Target, a predicted membrane protein from Suttonella ornithocola: MKKMIGFNIALFALGGCAMQHGGTASANQVSEWGLYTYGHEVRVFQPCGSETEWWAEADKEGVSEALEKASMAKAEQVGKPYQAVLAKIRHTLPEKATDGFAESYDAAVTITAVELIEPNGVCRES

Starting antibody Fv: VH: QVQLQESGAELVRPGASVKLSCKASGYIDKHDIFNWVKQRPGQGLEWIGNIRPAREKANYNQKFKDKATLTVDKSSNTAYIQLSSPTSEDSAVYYCTRIDGFDEYWGQGTTLTVSA VL: DIQLTQSPALMSASPGEKVTMTCSASSSVSYMYWYQQKPRSSPKPWIYLTSKLQSGVPARFSGSGSGTSYSLTISSMEAEDAATYYCQQSGNFPYTFGGGTKLELK

Modelled complex:
């Protein structure tokens, strides 16, 4: 059982538009490119262009499976552990963790979807 | 091969703080981790906590957060566990482990005996 | 904390017998890890990521499972397989170990 991470759900309001995407359960999510590393005791996402490292886990079974396997496959292929893969993920807003493995990282996020995986890609300036 | 050199066996009186060490050979990736595991005689294994040299912040099993202090010296690639106010319940073998992606390395263990 | 319950706590097998031991988690985990420990020795990593054998582990060992139910199987018991086996989960904080299954040679 994971300790509580102080995630907050808020509705986005778009100026001049009556339509919003996302319900209360899915509000305040971000899709962005970053480098994901998976290993024994490692579940880390570093957004492109950032020095921050976030502890990143999915809360639903199967959501991050392909991402985890890609990082591990690259590590086996290269012969060195902890190989980062470029991926575009959807995640909750980052929040500082007060316990668990995430406490030693800059923040924790929940991965809600894995949109794209490019194992040998590099971060690009936006 | 990664090698872990743990400090030698310790015999201490109750209440006397003790610090055990674990020196690792080889290069440390920023994701490398030292773990500490306790095994009392004839008992199973308990995870105490871990520490990443690159971040120097420890994560603790709540059971041990008031007992153990984990530190690391990056320049010597050495991890430490300090046990405060030891009692007979702290008599155990203390293993350090190092996780290197898919490979896990265990030290030989340090026996701590706290005299009754 | 995720509790891991290993069954049986103690078992015996003759050479050539198939051995299966289980590890049940109190809630879902993504992967299970297994360790072999012989008397007066440190635990040895044995199976990682549920089903992958550590280097040097004989092919007669296999691991399987998902969710809350995991197992370690020895297809044909050998004398050197007598040991205590621990399961471990490391996907959820804090890391937890099972209580162990002691496997004896009959």
């Amino acid at each position: 059982m994971k300790k509580m991470i102080g995630f907050n759900i808020a509705l986005f309001a778009l100026g001049g538009c009556a339509m919003q995407h996302g319900g209360t359960a899915s509000a305040n999510q971000v899709s962005e490119w970053g480098l994901y590393t998976y290993g024994h005791e490692v579940r880390v996402f570093q957004p492109c262009g950032s020095e921050t490292e976030w502890w990143a886990e999915a809360d639903k079974e199967g959501v991050s499976e392909a991402l985890e396997k890609a990082s591990m496959a690259k590590a086996e292929q290269v012969g060195k552990p902890y190989q980062a893969v470029l991926a575009k993920i959807r995640h909750t807003l980052p929040e500082k963790a007060t316990d668990g493995f995430a406490e030693s990282y800059d923040a924790a996020v929940t991965i809600t979807a894995v949109e794209l995986i490019e194992p040998n890609g590099v971060c690009r300036e936006s | 091969q990664v090698q872990l050199q743990e400090s030698g066996a310790e015999l201490v009186r109750p209440g006397a703080s003790v610090k055990l060490s674990c020196k690792a050979s080889g290069y440390i990736d920023k994701h490398d981790i030292f773990n500490w595991v306790k095994q009392r005689p004839g008992q199973g294994l308990e995870w105490i906590g871990n520490i990443r040299p690159a971040r120097e912040k420890a994560n603790y099993n709540q059971k041990f957060k008031d007992k153990a202090t984990l530190t690391v010296d990056k320049s010597s690639n050495t991890a430490y566990i300090q046990l405060s106010s030891p009692t007979s319940e702290d008599s155990a073998v203390y293993y350090c482990t190092r996780i290197d992606g898919f490979d896990e390395y265990w030290g030989q263990g340090t026996t701590l005996t706290v005299s009754a | 904390d995720i509790q891991l319950t290993q069954s049986p706590a103690l078992m015996s097998a003759s050479p050539g017998e198939k051995v299966t031991m289980t590890c049940s988690a109190s809630s879902s985990v993504s992967y299970m890890y297994w360790y072999q420990q012989k008397p007066r020795s440190s635990p040895k990593p044995w199976i990682y990521l549920t089903s992958k054998l550590q280097s040097g582990v004989p092919a007669r060992f296999s691991g399987s499972g998902s969710g809350t139910s995991y197992s370690l199987t020895i297809s044909s018991m050998e004398a050197e397989d007598a040991a205590t086996y621990y399961c471990q989960q490391s996907g959820n904080f804090p890391y937890t170990f099972g209580g162990g299954t002691k496997l004896e040679l009959k």

The site centred on the target's His40 and Glu41, in a loop between two strands. Around them lay Glu53, Met72, the Pro81–Tyr82 loop and the stretch from Gly100 to Asp106. Binder residues are labelled heavy or light and numbered sequentially along each chain; all others belong to the target. Every structure and effect on binding was computed, not measured.

## Trial 1

The changes were heavy Asn59Ala/Gly101Leu. In CDR-H2, heavy Asn59 had rested against Phe101 and hydrogen-bonded to Ser104; in CDR-H3, the heavy Gly101 backbone had bonded to Tyr82. Introduced into the starting design, the pair produced no net change in predicted binding and was not kept. The alanine made little contact while the leucine reached Met72, so a loss and a gain may have cancelled.

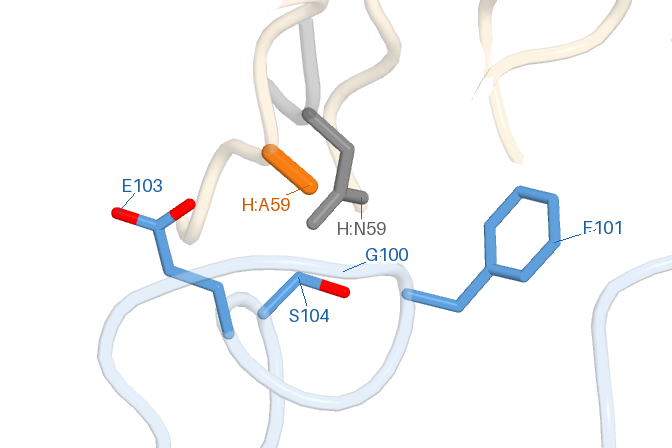
Heavy Asn59Ala near Phe101 and Ser104, with the old side chain gray, the new one orange and target residues blue. The close-ups each come from a single predicted structure, whose polar contacts are dashed; the text counts only contacts that most of the models share.

## Trial 2

Light Ser90Asp replaced a CDR-L3 serine that had hydrogen-bonded to His40. The sequence containing it was predicted to bind more tightly and became the best design so far. The aspartate lay against His40 and formed a salt bridge with Arg43, a charge pairing unavailable to serine and the likely source of the gain.

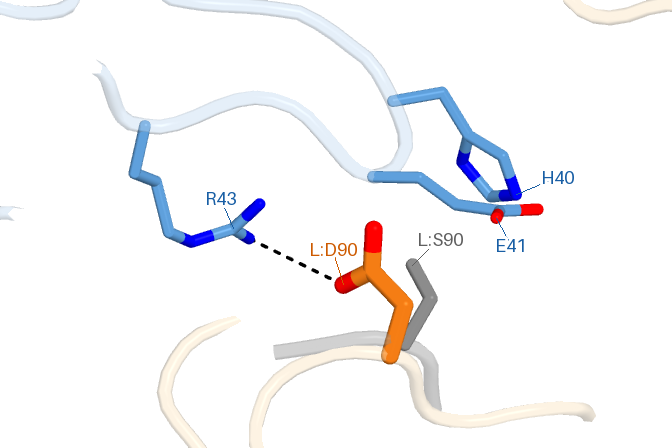
Light Ser90Asp with His40, Glu41 and Arg43.

## Trial 3

Light Asp90Leu/Tyr95Trp altered that aspartate and a CDR-L3 tyrosine that had touched Glu41 and Phe101 and bonded to the Glu41 backbone. Swapped into the best design so far, the changes severely impaired predicted binding and were dropped. No reliable pose emerged. Leucine cannot pair with Arg43 and tryptophan may have been too bulky, but their effects were not separated.

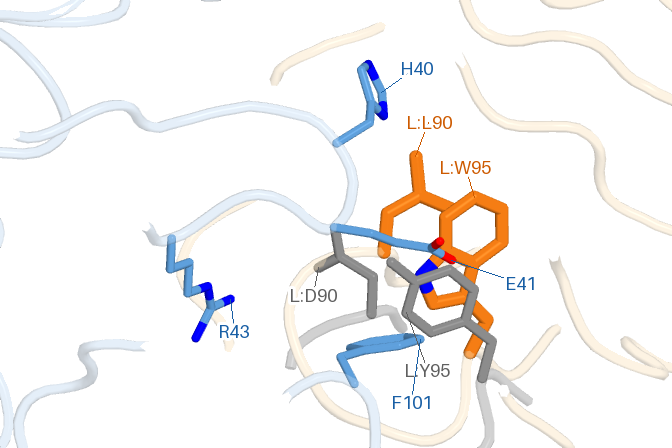
Light Asp90Leu/Tyr95Trp with His40, Glu41, Arg43 and Phe101.

## Trial 4

Heavy Asp29Tyr/His31Tyr fell in CDR-H1, where the aspartate had grazed Tyr82 and the histidine had lain against Thr37, Val42, Val44 and Tyr82. Together they strengthened the modelled interaction, and both were carried forward. Heavy Tyr29 settled against Pro81. Heavy Tyr31 kept the histidine's neighbours and added a hydrogen bond to Glu53. A hydroxyl-tipped ring plausibly suits this largely nonpolar patch with an acid at its edge, though either change could have helped.

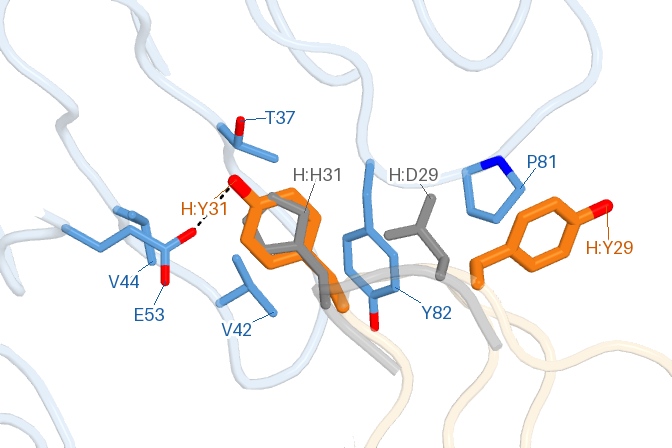
Heavy Asp29Tyr/His31Tyr with Thr37, Val42, Val44, Glu53, Pro81 and Tyr82.

## Trial 5

Heavy Lys30Ser came with light Phe93Ser. The CDR-H1 lysine had only brushed Gln46 and Glu53, while the CDR-L3 phenylalanine had pressed against Gly100 and Phe101. Owing to the pair, the predicted complex weakened greatly, and neither was kept. The binder could not be placed with confidence. Losing the aromatic contact seems the likelier cause, but a positive charge near Glu53 went too.

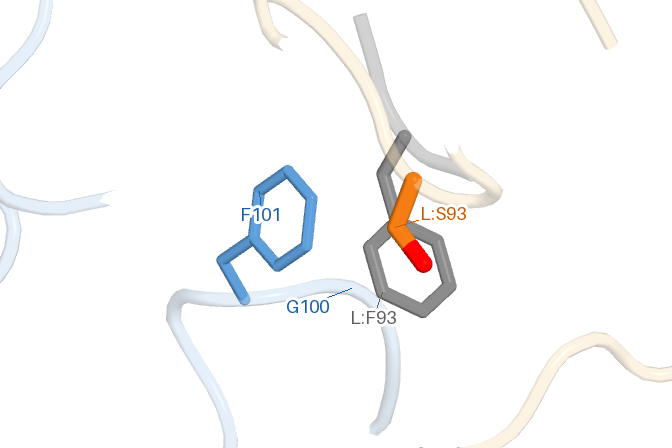
Light Phe93Ser with Gly100 and Phe101.

## Trial 6

Heavy Asn59Tyr replaced a residue that by now hydrogen-bonded to Ser104 and the backbone of Gly100 and Phe101. It produced a large loss in predicted binding, left the pose uncertain and was discarded. Alanine had been tolerated here alongside another change, so crowding by the ring is a likelier explanation than lost hydrogen bonds alone.

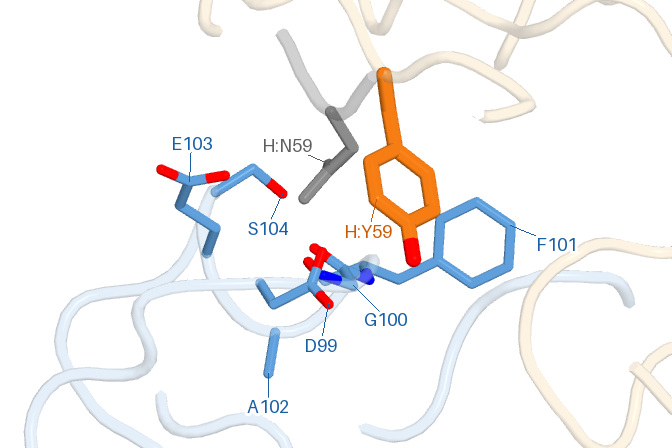
Heavy Asn59Tyr beside the stretch from Asp99 to Ser104.

## Trial 7

Light Asp90Ser restored the original serine in place of the aspartate that touched His40 and paired with Arg43. This sequence was predicted to bind far more loosely, so the aspartate stayed. Serine hydrogen-bonded to His40 but no longer engaged Arg43, and heavy Asn59 lost its bonds to the target backbone. The result suggests that a neutral hydrogen bond could not replace the salt bridge.

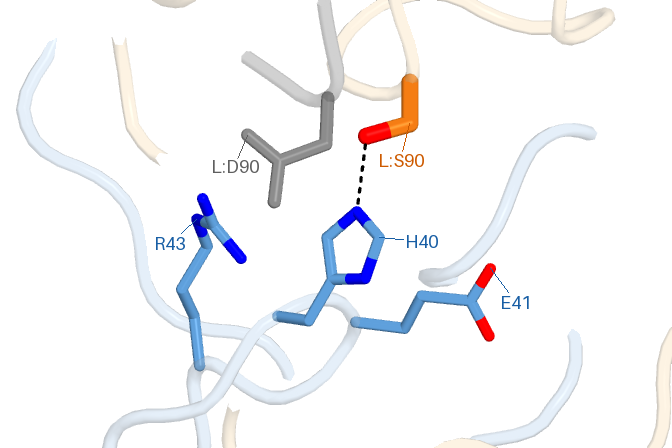
Light Asp90Ser with His40, Glu41 and Arg43.

## Trial 8

Heavy Ile33Val shortened a CDR-H1 side chain that had leaned on Glu41. The change impaired predicted binding and was set aside. Valine still touched Glu41, while heavy Lys57 and heavy Asn59 lost bonds to the backbone of Glu103 and Phe101. The missing methyl group may have altered how the binder sat, but the contacts gave no clear explanation.

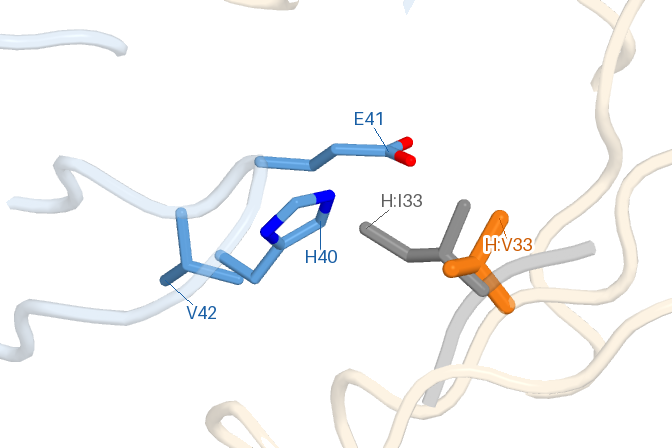
Heavy Ile33Val with His40, Glu41 and Val42.

## Trial 9

Heavy Tyr31Ile replaced the ring that covered Thr37, Val42, Val44 and Tyr82 and bonded to Glu53. It weakened the modelled interaction and was not adopted. Isoleucine found no stable contact with the target. Both histidine and tyrosine had reached this patch, so a flat ring probably mattered more than hydrophobicity alone.

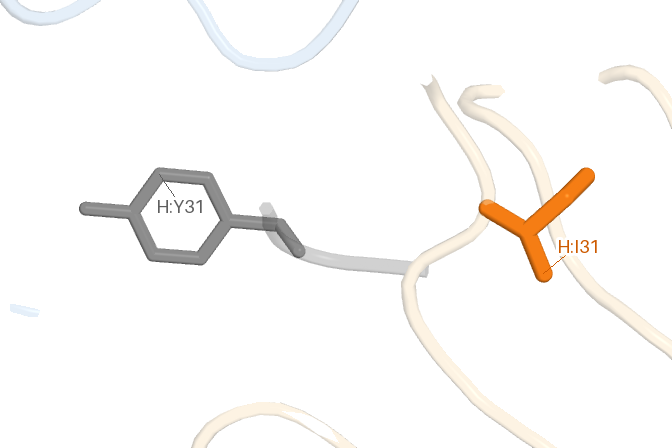
Heavy Tyr31Ile, with the old binder laid onto the new pose and no target residue close enough to draw.

## Trial 10

Heavy Tyr31Arg changed the same ring, together with light Gly91Glu at a CDR-L3 glycine that had only skirted Arg43, Glu57 and Phe101. Owing to these changes, the predicted complex weakened sharply, and they were dropped. There was no dependable pose to inspect. Arginine may have suited the valines poorly, or the glutamate may have been crowded or repelled by Glu57.

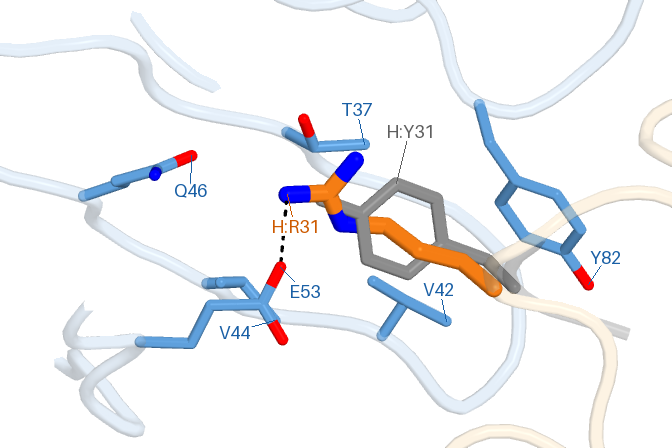
Heavy Tyr31Arg with Thr37, Val42, Val44, Glu53 and Tyr82.

## Trial 11

In heavy Asp32Arg/Arg55Pro, the CDR-H1 aspartate had scarcely met Tyr82. The CDR-H2 arginine had formed salt bridges with Glu53 and Asp106, bonded to the Ser104 backbone and lain against Tyr105. The pair produced a large loss in predicted binding and was not kept. No convincing pose was found. Proline cannot make those salt bridges and might distort the loop, although the charge reversal at heavy 32 may also have hurt.

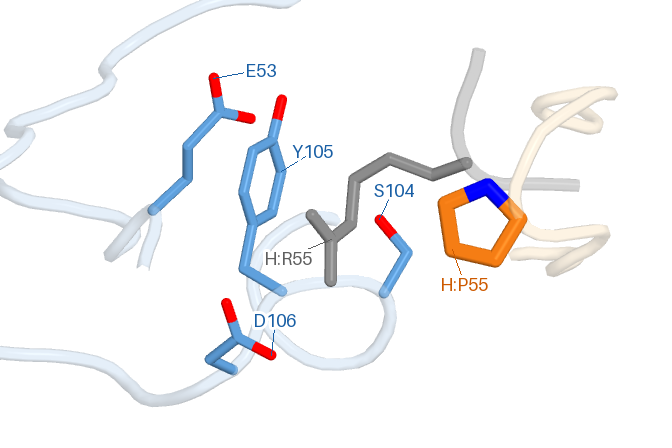
Heavy Arg55Pro with Glu53, Ser104, Tyr105 and Asp106.

## Trial 12

Light Asp90Tyr put a ring in place of the acid beside His40 and Arg43. The resulting sequence was predicted to bind much more loosely, had no settled pose and was discarded. Like serine and leucine, tyrosine lacks the charge to pair with Arg43, and its bulk probably added to the cost.

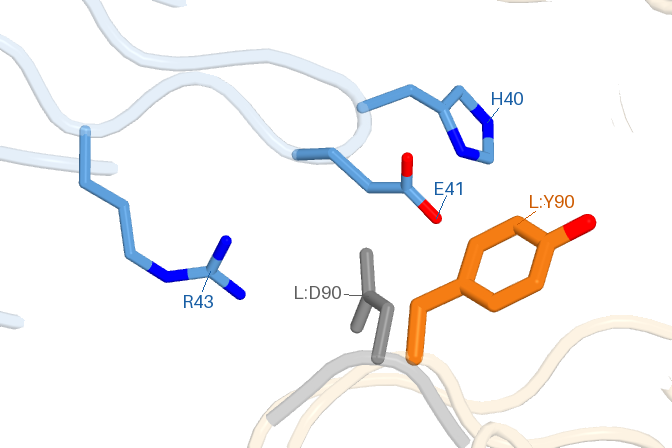
Light Asp90Tyr with His40, Glu41 and Arg43.

## Trial 13

Heavy Tyr31Phe and light Asp90Ser removed the hydroxyl bonded to Glu53 and the acid paired with Arg43. Swapped in together, they strongly impaired predicted binding, and neither was retained. Phenylalanine still covered the valine patch, without the Glu53 bond, while serine merely grazed Phe101. The serine alone had already caused a large predicted loss, so the hydroxyl's value remained unresolved.

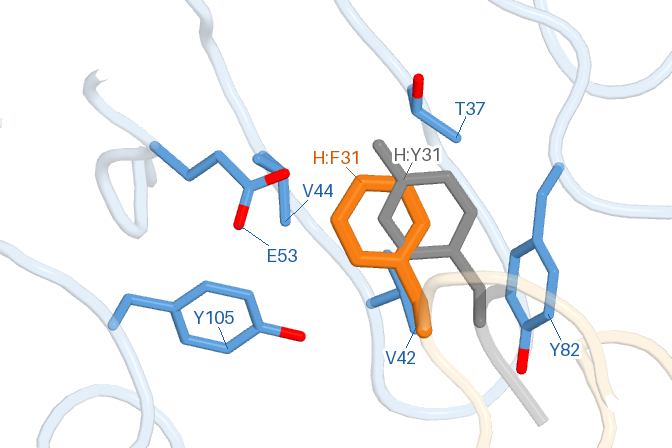
Heavy Tyr31Phe with Thr37, Val42, Val44, Glu53 and Tyr82.

## Trial 14

Heavy Asp100Ser changed a CDR-H3 residue at the fringe of Pro81 and Tyr82. It strengthened the modelled interaction, giving a new best design so far. Serine made just as little contact, but backbone hydrogen bonds appeared nearby, from heavy Tyr31 and heavy Ile99 to Tyr82 and from heavy Gly101 to His40. Removing an unpaired charge may have let the loop sit more snugly.

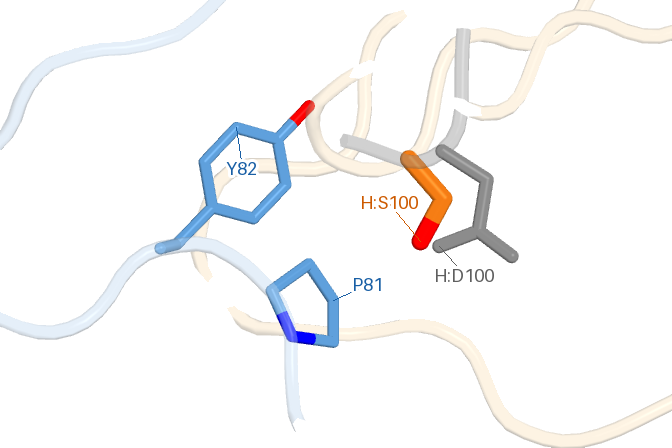
Heavy Asp100Ser with Pro81 and Tyr82.

## Trial 15

Heavy Arg52Tyr replaced a CDR-H2 arginine that had a salt bridge with Glu53. Owing to this change, the predicted complex weakened, and the arginine stayed. Tyrosine touched Ser104 and Tyr105 and hydrogen-bonded to Tyr105 and the Glu41 backbone. However, the Glu53 pairing was gone, and heavy Arg55 lost its bridge to Asp106. On this acidic surface, charge pairing apparently outweighed the added contacts.

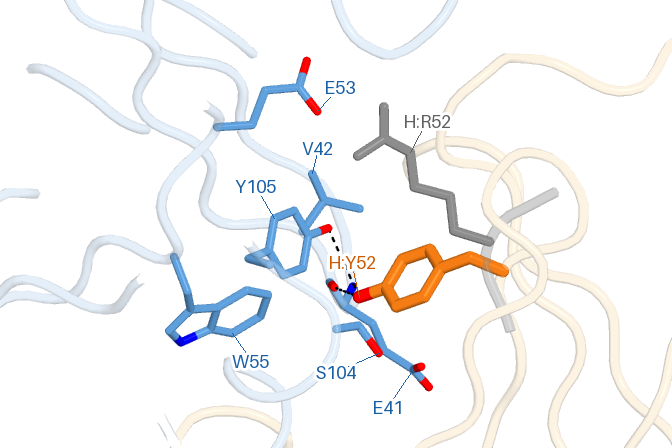
Heavy Arg52Tyr with Glu41, Glu53, Ser104 and Tyr105.

## Trial 16

Heavy Tyr29Leu exchanged the ring resting on Pro81 and Tyr82 for an aliphatic side chain. It produced essentially no change in predicted binding, and the tyrosine was retained. Leucine still lay against Pro81, suggesting that nonpolar contact there was enough.

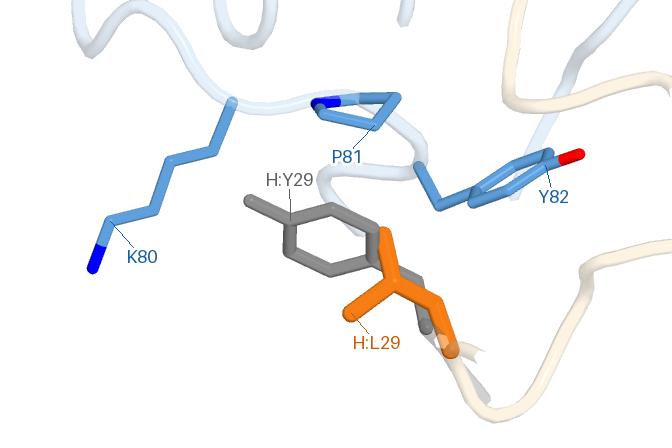
Heavy Tyr29Leu with Lys80, Pro81 and Tyr82.

## Trial 17

The changes were light Tyr31Lys/Tyr95Pro. The CDR-L1 tyrosine had lightly touched Tyr38 and Glu68, and the CDR-L3 tyrosine had lain against Glu41 and Phe101. The sequence containing both was predicted to bind more tightly and was kept. Lysine only brushed Tyr38. Proline maintained the Phe101 contact, which heavy Trp47 and heavy Asn59 now joined. The smaller ring may have let Phe101 nestle in, or lysine may have suited the target's acidic character; neither was tested alone.

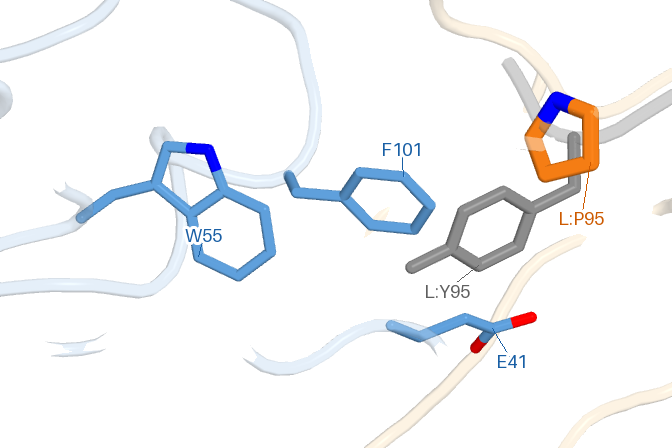
Light Tyr95Pro with Glu41, Trp55 and Phe101.

## The resulting design and what the target favors

The best design overall carried heavy Asp29Tyr/His31Tyr/Asp100Ser and light Tyr31Lys/Ser90Asp/Tyr95Pro. It had a confidently modelled interface and was predicted to bind far better than the start.

Final sequence: VH: QVQLQESGAELVRPGASVKLSCKASGYIYKYDIFNWVKQRPGQGLEWIGNIRPAREKANYNQKFKDKATLTVDKSSNTAYIQLSSPTSEDSAVYYCTRISGFDEYWGQGTTLTVSA VL: DIQLTQSPALMSASPGEKVTMTCSASSSVSKMYWYQQKPRSSPKPWIYLTSKLQSGVPARFSGSGSGTSYSLTISSMEAEDAATYYCQQDGNFPPTFGGGTKLELK

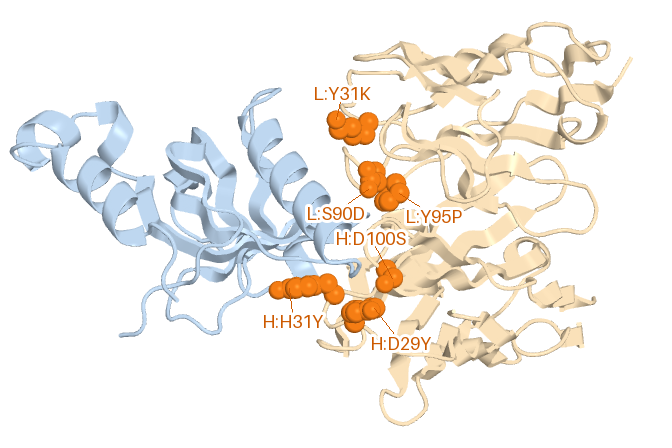
The final complex, with the target pale blue, the binder pale orange and side chains that differ from the start as orange spheres.

The predictions most clearly favored aspartate at light 90, facing Arg43, and positive charge opposite Glu53 and Asp106, supplied by heavy Arg52 and heavy Arg55. They favored a ring at heavy 31 over the Val42–Val44 patch, with tyrosine also reaching Glu53. Isoleucine was preferred to valine at heavy 33, and serine to aspartate at heavy 100, while heavy 29 accepted tyrosine or leucine against Pro81.

Phe101 was enclosed by light Phe93, light Pro95, heavy Trp47 and heavy Asn59, although evidence for the light-chain pair came only from combined changes. Glu41 was held by hydrogen bonds from heavy Asn35, heavy Trp47 and heavy Asn50, which were never varied.

The predictions argued against neutral residues at light 90, isoleucine at heavy 31 and tyrosine at heavy 52 or 59. Less certainly, they also disfavored tryptophan at light 95, serine at light 93 and proline at heavy 55.